Substitutions in a minibinder for a phosphopantetheine attachment site

The target is a phosphopantetheine attachment site domain from Thermomonosporaceae.

Target sequence: MTRSETISHDELQSWLLDRIAFYLDRPAENIDPAVELARYGVDSVYAISIISDIEDHLQVEVDVAEARRRETVTDLTDYLLDLVA

Starting binder, the first lead: SDEERRKRARRIAIIIRLLPRLTSKLRRLIRAGDPRNREEIAVIIALIPEFTPELIELIREAMQ

Modelled complex:
């Protein structure tokens, strides 16, 4: 059974915050999911790495252009939940 | 500084792991020939110049 079939919004958002925190070398609680990721210094290298991690975690192919249009963790979480629904 | 070196090393490791995955994804998208993938292909291609100067800089530092 894949991990993606039962994941809640809160679970996915927390996981994303943890991955972003890893790349930024910052505590996850310092990242506001409503604030644009670019303000925290997430660049294209980290953004693509996060997308790659999402593909592995959810076992889906993620359109890079669509994922990159989501500027915040909240927007990205909403997009990903729709994708796996 | 030592912290700056550590940050660069982490970033090199990330880029090295990322490149084969991007190459594989780009290959799959092109081979599918689906015009709906055009924007994604263009976005991935536009990222290549962003990696290149960083890789060149890192190679230069490794040669010192």
């Amino acid at each position: 059974m894949t991990r993606s079939e039962t994941i809640s919004h809160d679970e996915l958002q927390s996981w994303l915050l943890d991955r972003i925190a890893f790349y930024l070398d910052r505590p996850a609680e310092n990242i506001d999911p409503a604030v644009e990721l670019a303000r925290y210094g997430v660049d294209s290298v980290y953004a693509i790495s996060i997308i790659s991690d999402i593909e592995d975690h959810l076992q889906v192919e993620v359109d890079v252009a669509e994922a990159r249009r989501r500027e915040t963790v909240t927007d990205l979480t909403d997009y990903l939940l729709d994708l796996v629904a | 500084s030592d912290e700056e070196r550590r940050k660069r090393a982490r970033r090199i490791a990330i880029i090295i792991r990322l490149l084969p995955r991007l190459t594989s994804k780009l290959r799959r998208l092109i081979r599918a020939g689906d015009p709906r993938n055009r924007e994604e292909i263009a976005v991935i291609i536009a990222l290549i110049p962003e990696f290149t100067p960083e890789l060149i800089e890192l190679i230069r530092e490794a040669m010192q």

All structures and binding effects described here are computed rather than measured.

1. The binder's Arg11, on helix 1, forms a salt bridge with target Asp43 and rests against Val45. Is a colleague right that isoleucine in place of Arg11 weakens binding? Prediction: Yes, it does. Ile11 only grazes target Tyr46, and losing the charge pair is the likely cost.

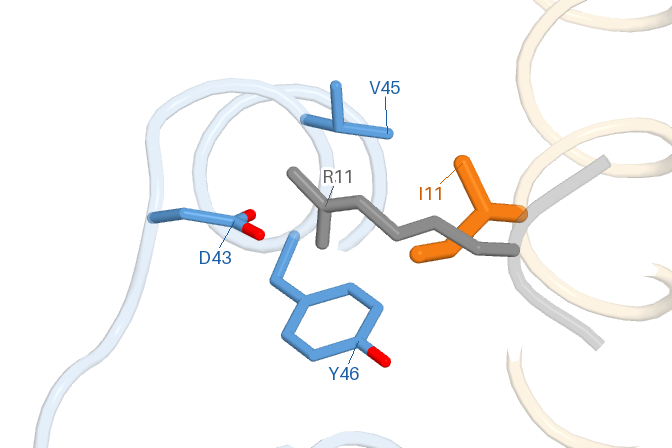
Isoleucine (orange) in place of Arg11 (gray), with target Asp43, Val45 and Tyr46 (blue). Each close-up shows one of several predicted models, with close polar atoms joined by dashes; some don't hold up in repeat predictions, and the text doesn't count them.

2. The binder's Ile14, on helix 1, lies against target Tyr23 and Tyr46. Where does glutamate in place of Ile14 land relative to the current lead? Prediction: Far below it. No reliable bound structure emerges, plausibly because burying a charge between aromatic rings is costly.

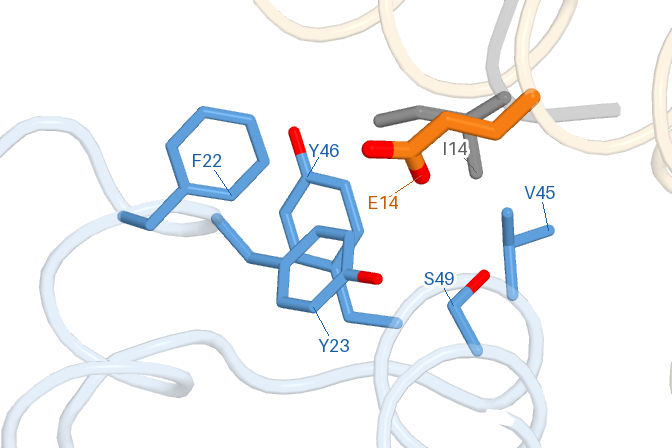
Glutamate in place of Ile14, laid onto the earlier pose, with target Tyr23 and Tyr46.

3. Up, down or flat: binding with histidine in place of Ile14, beside those same target tyrosines? Prediction: Up, and this mutant becomes the current lead. His14 keeps both tyrosine contacts, while binder Arg17 gains a hydrogen bond to target Tyr23 and a salt bridge with Asp56. These may outweigh contacts lost by binder Arg10 and Ile44.

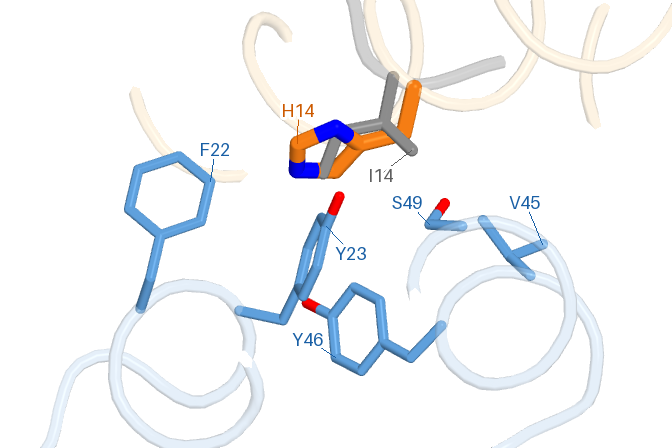
Histidine in place of Ile14, with target Tyr23 and Tyr46.

4. The binder's Arg17, on helix 1, now engages target Tyr23, Asp53 and Asp56. Does glutamine in place of Arg17 tend to improve or spoil binding? Prediction: It tends to spoil it. Gln17 finds no lasting partner, suggesting that this acidic patch favors a long, positive side chain.

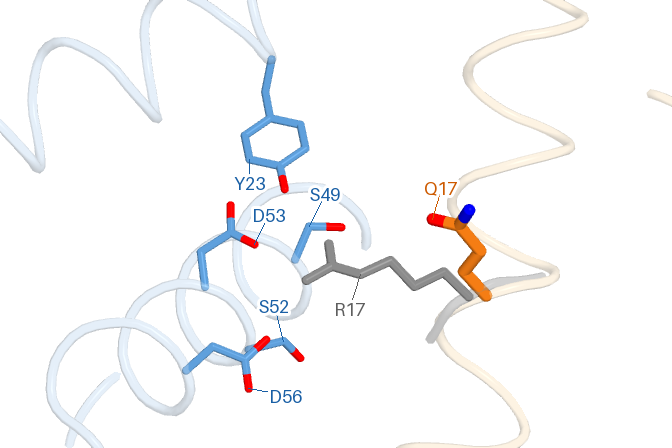
Glutamine in place of Arg17, with target Tyr23, Asp53 and Asp56.

5. The binder's Ile15, on helix 1, touches target Val45. Is it true that asparagine in place of Ile15 gives a poorer binder than the current lead? Prediction: Yes, far poorer. The binder shifts, with Asn15 hydrogen-bonding to target Ser52 and Asp53, while binder Arg17 loses target Tyr23 and Asp53. A nonpolar contact with Val45 probably helps hold the helix in register.

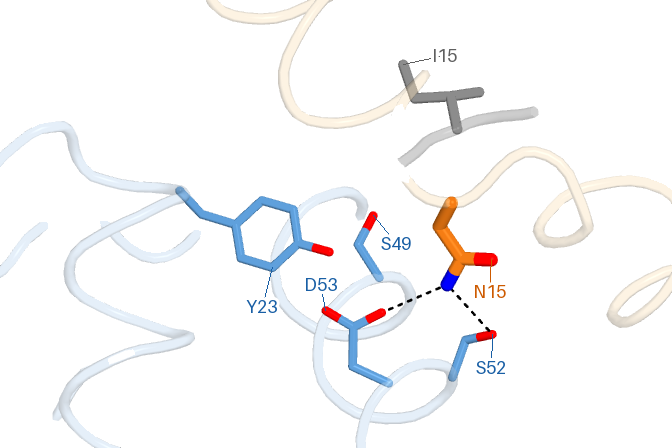
Asparagine in place of Ile15, the old binder laid onto the new pose, with target Ser52 and Asp53.

6. The binder's Leu47, on helix 2, sits against target Ile48. Where does isoleucine in place of Leu47 stand against the current lead? Prediction: Below it. Ile47 keeps that contact and adds target Ser44 and Arg68, but binder Arg17 loses its bridge to target Asp56. Branching closer to the backbone may alter how the binder seats.

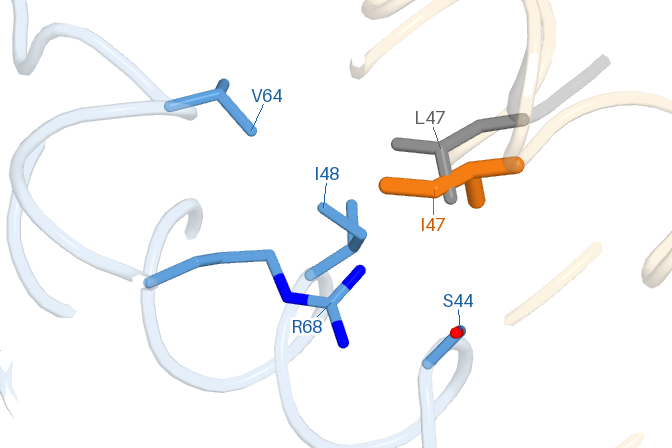
Isoleucine in place of Leu47, with target Ser44, Ile48 and Arg68.

7. The binder's Arg11 still meets target Asp43 and Val45. Is binding up, down or flat with methionine in place of Arg11? Prediction: Sharply down. In a shifted pose, Met11 lies against target Phe22, Tyr23 and Tyr46, and binder Arg17 loses its hydrogen bond and salt bridges. As with isoleucine, a nonpolar chain cannot pair with Asp43, which seems to anchor the helix.

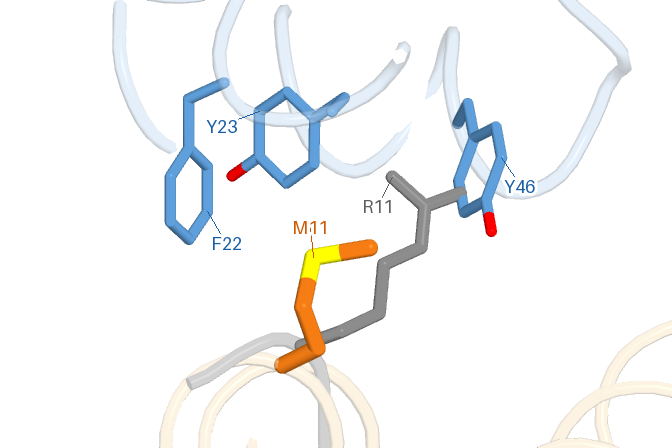
Methionine in place of Arg11, the old binder laid onto the new pose, with target Phe22, Tyr23 and Tyr46.

8. On binder helix 1, Arg17 holds target Tyr23, Asp53 and Asp56, while Lys25 pairs with target Glu55 and Glu61, bonds to the Val62 backbone and touches Val64. Do isoleucine in place of Arg17 and valine in place of Lys25 together improve or spoil binding? Prediction: They spoil it badly. The mutant cannot be placed on the target with confidence. Removing positive charge opposite an acidic surface is the likely cause, though the share of each substitution is unknown.

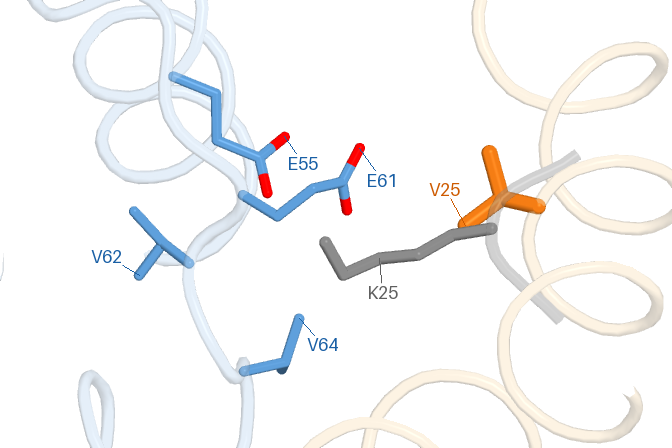
Valine in place of Lys25, laid onto the earlier pose, with target Glu55, Glu61, Val62 and Val64.

9. The binder's Arg10, on helix 1, brushes target Asp25, and its Glu39, on helix 2, touches target Ala65 and pairs with Arg69. Is a colleague right that methionine in place of Arg10, with aspartate in place of Glu39, weakens binding? Prediction: No, this mutant binds more strongly and becomes the current lead. Met10 grazes target Phe22, Asp39 keeps the bridge to target Arg69, and binder Arg6 now pairs with target Asp25. That new pairing may help, but this mutant alone cannot separate the substitutions.

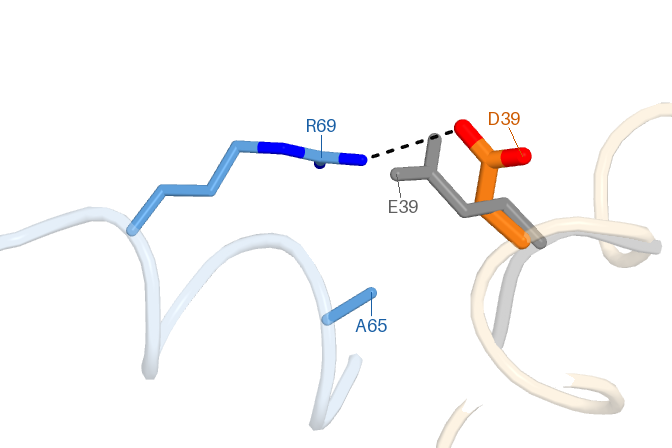
Aspartate in place of Glu39, with target Ala65 and Arg69.

10. The binder's His14 now rests only on target Tyr23. Where does isoleucine in place of His14 land relative to the current lead? Prediction: Above it, so this reversion is carried forward. Ile14 contacts target Tyr23, Val45 and Tyr46, binder Met10 reaches target Tyr46, and binder Arg17 trades target Tyr23 for hydrogen bonds to Ser49 and Ser52. Since histidine wins in the earlier setting, the preference appears to depend on neighbors, perhaps Met10.

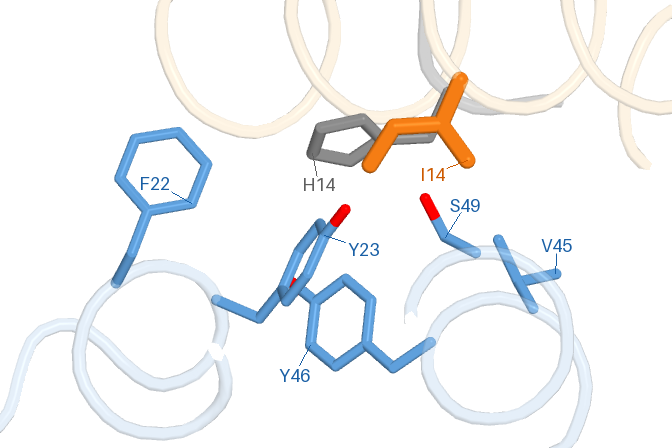
Isoleucine in place of His14, with target Tyr23, Val45 and Tyr46.

11. The binder's Phe51, on helix 2, covers target Ser44, Val45 and Ile48. Up, down or flat: binding with threonine in place of Phe51? Prediction: Far down. Thr51 scarcely reaches target Val45, and binder Ile14 and Ile15 lose their hold on it. Threonine is probably too small and polar to cover this patch.

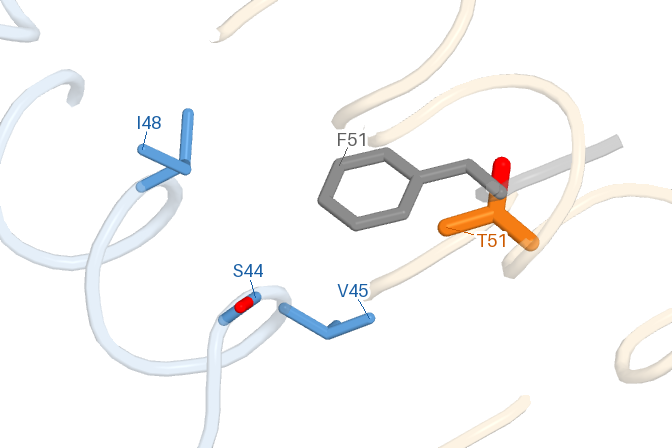
Threonine in place of Phe51, with target Ser44, Val45 and Ile48.

12. The binder's Arg28, on helix 1, pairs with target Glu61. Does asparagine in place of Arg28 tend to improve or spoil binding? Prediction: It seems to do neither, and the current lead stays. Asn28 makes no stable contact, but binder Lys25 also pairs with target Glu61, which may make the lost bridge dispensable.

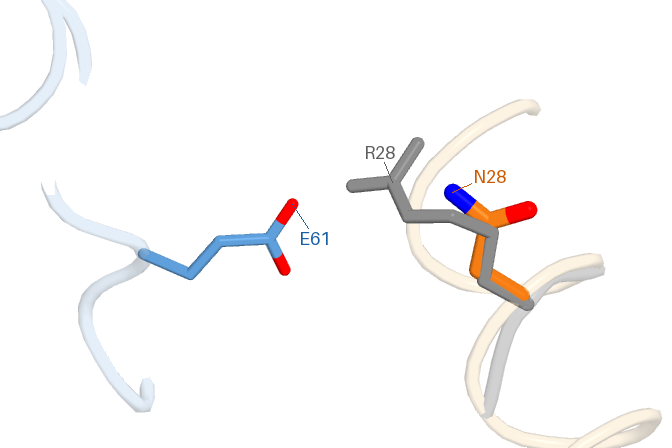
Asparagine in place of Arg28, with target Glu61.

13. The binder's Glu50, on helix 2, hydrogen-bonds to target Ser44. Is it true that glutamine in place of Glu50 weakens binding? Prediction: No, binding is comparable, and Glu50 stays. Gln50 only brushes the serine, so the hydrogen bond apparently contributes little.

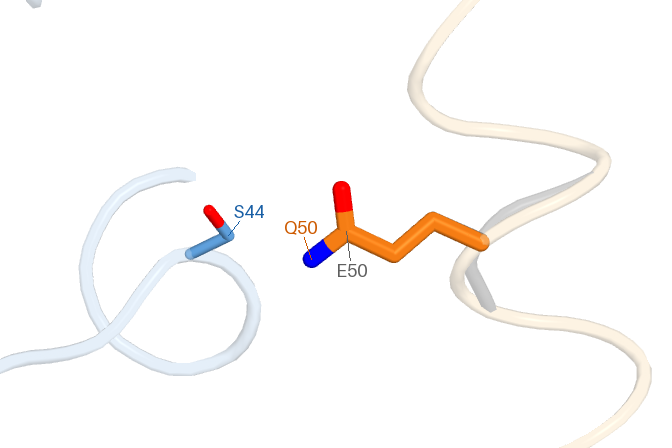
Glutamine in place of Glu50, with target Ser44.

14. The binder's Arg21, on helix 1, bonds to target Ser52 and pairs with Glu55 and Asp56. Where does histidine in place of Arg21 stand against the current lead? Prediction: On par, so it is not kept. His21 hydrogen-bonds to target Glu55. The contacts do not explain why losing the salt bridges costs so little.

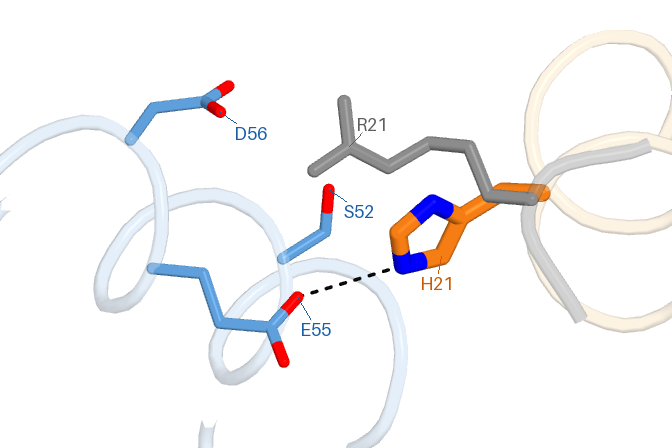
Histidine in place of Arg21, with target Ser52, Glu55 and Asp56.

15. The binder's Asp39 pairs with target Arg69. Is binding up, down or flat with glutamate in place of Asp39? Prediction: Flat, and Asp39 stays. Glu39 keeps the bridge and touches target Ala65. Either acid seems to serve, which points to Met10 as the likelier source of the gain in mutant 9.

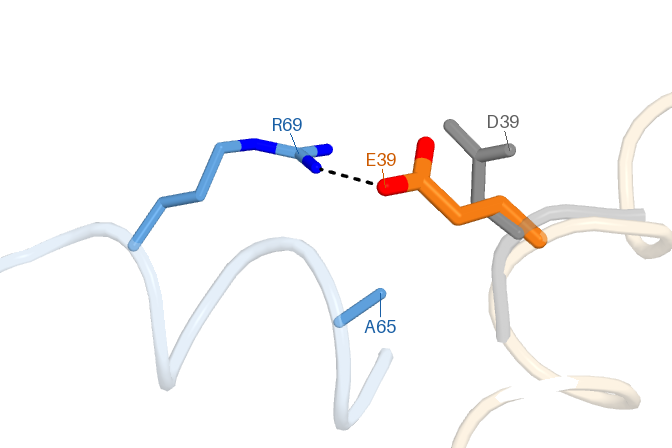
Glutamate in place of Asp39, with target Ala65 and Arg69.

16. The binder's Arg21 still engages target Ser52, Glu55 and Asp56. Does lysine in place of Arg21 improve or spoil binding? Prediction: Apparently neither, and the current lead stands. Lys21 keeps target Ser52 and Asp56, while binder Arg17 loses target Ser52 and Asp53. Together with histidine, this suggests that position 21 accepts varied hydrogen-bond donors.

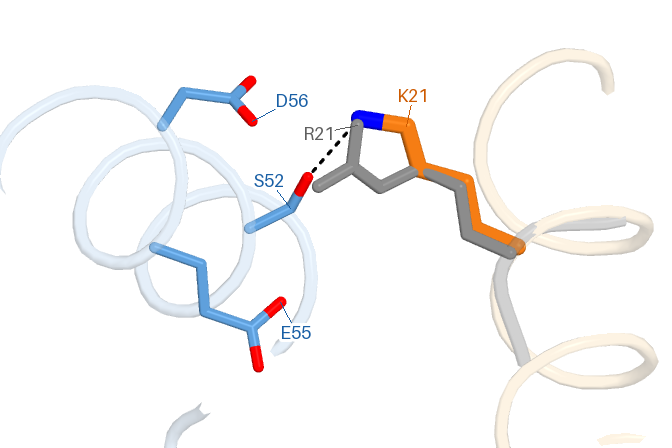
Lysine in place of Arg21, with target Ser52, Glu55 and Asp56.

The best design overall is mutant 10, predicted to bind far better than the start and modelled with a confident interface. It carries methionine in place of Arg10 and aspartate in place of Glu39.

Final sequence: SDEERRKRAMRIAIIIRLLPRLTSKLRRLIRAGDPRNRDEIAVIIALIPEFTPELIELIREAMQ

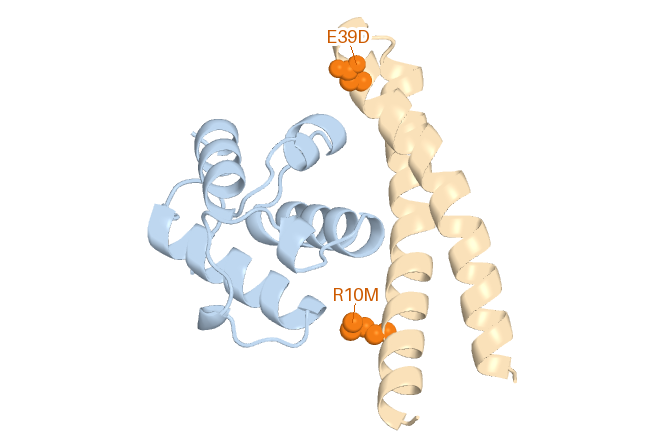
The final complex, with the target pale blue, the binder pale orange and side chains that differ from the start as orange spheres.

What does this target want from a binder? The predictions favor a nonpolar center over target Tyr23, Val45, Tyr46 and Ile48, supplied by binder Ile14, Ile15, Leu47 and a bulky Phe51, with Met10 extending it to target Phe22. Around that center they favor long, positive side chains: binder Arg11 for target Asp43, binder Arg17 for target Asp53, and probably binder Lys25, never changed alone, for target Glu55 and Glu61. Binder positions 21, 28 and 50 tolerate the polar alternatives tried, and position 39 takes either acid. The predictions argue against an acid at 14, small polar residues at 15 or 51, isoleucine at 47, and removing the charge at 11 or 17.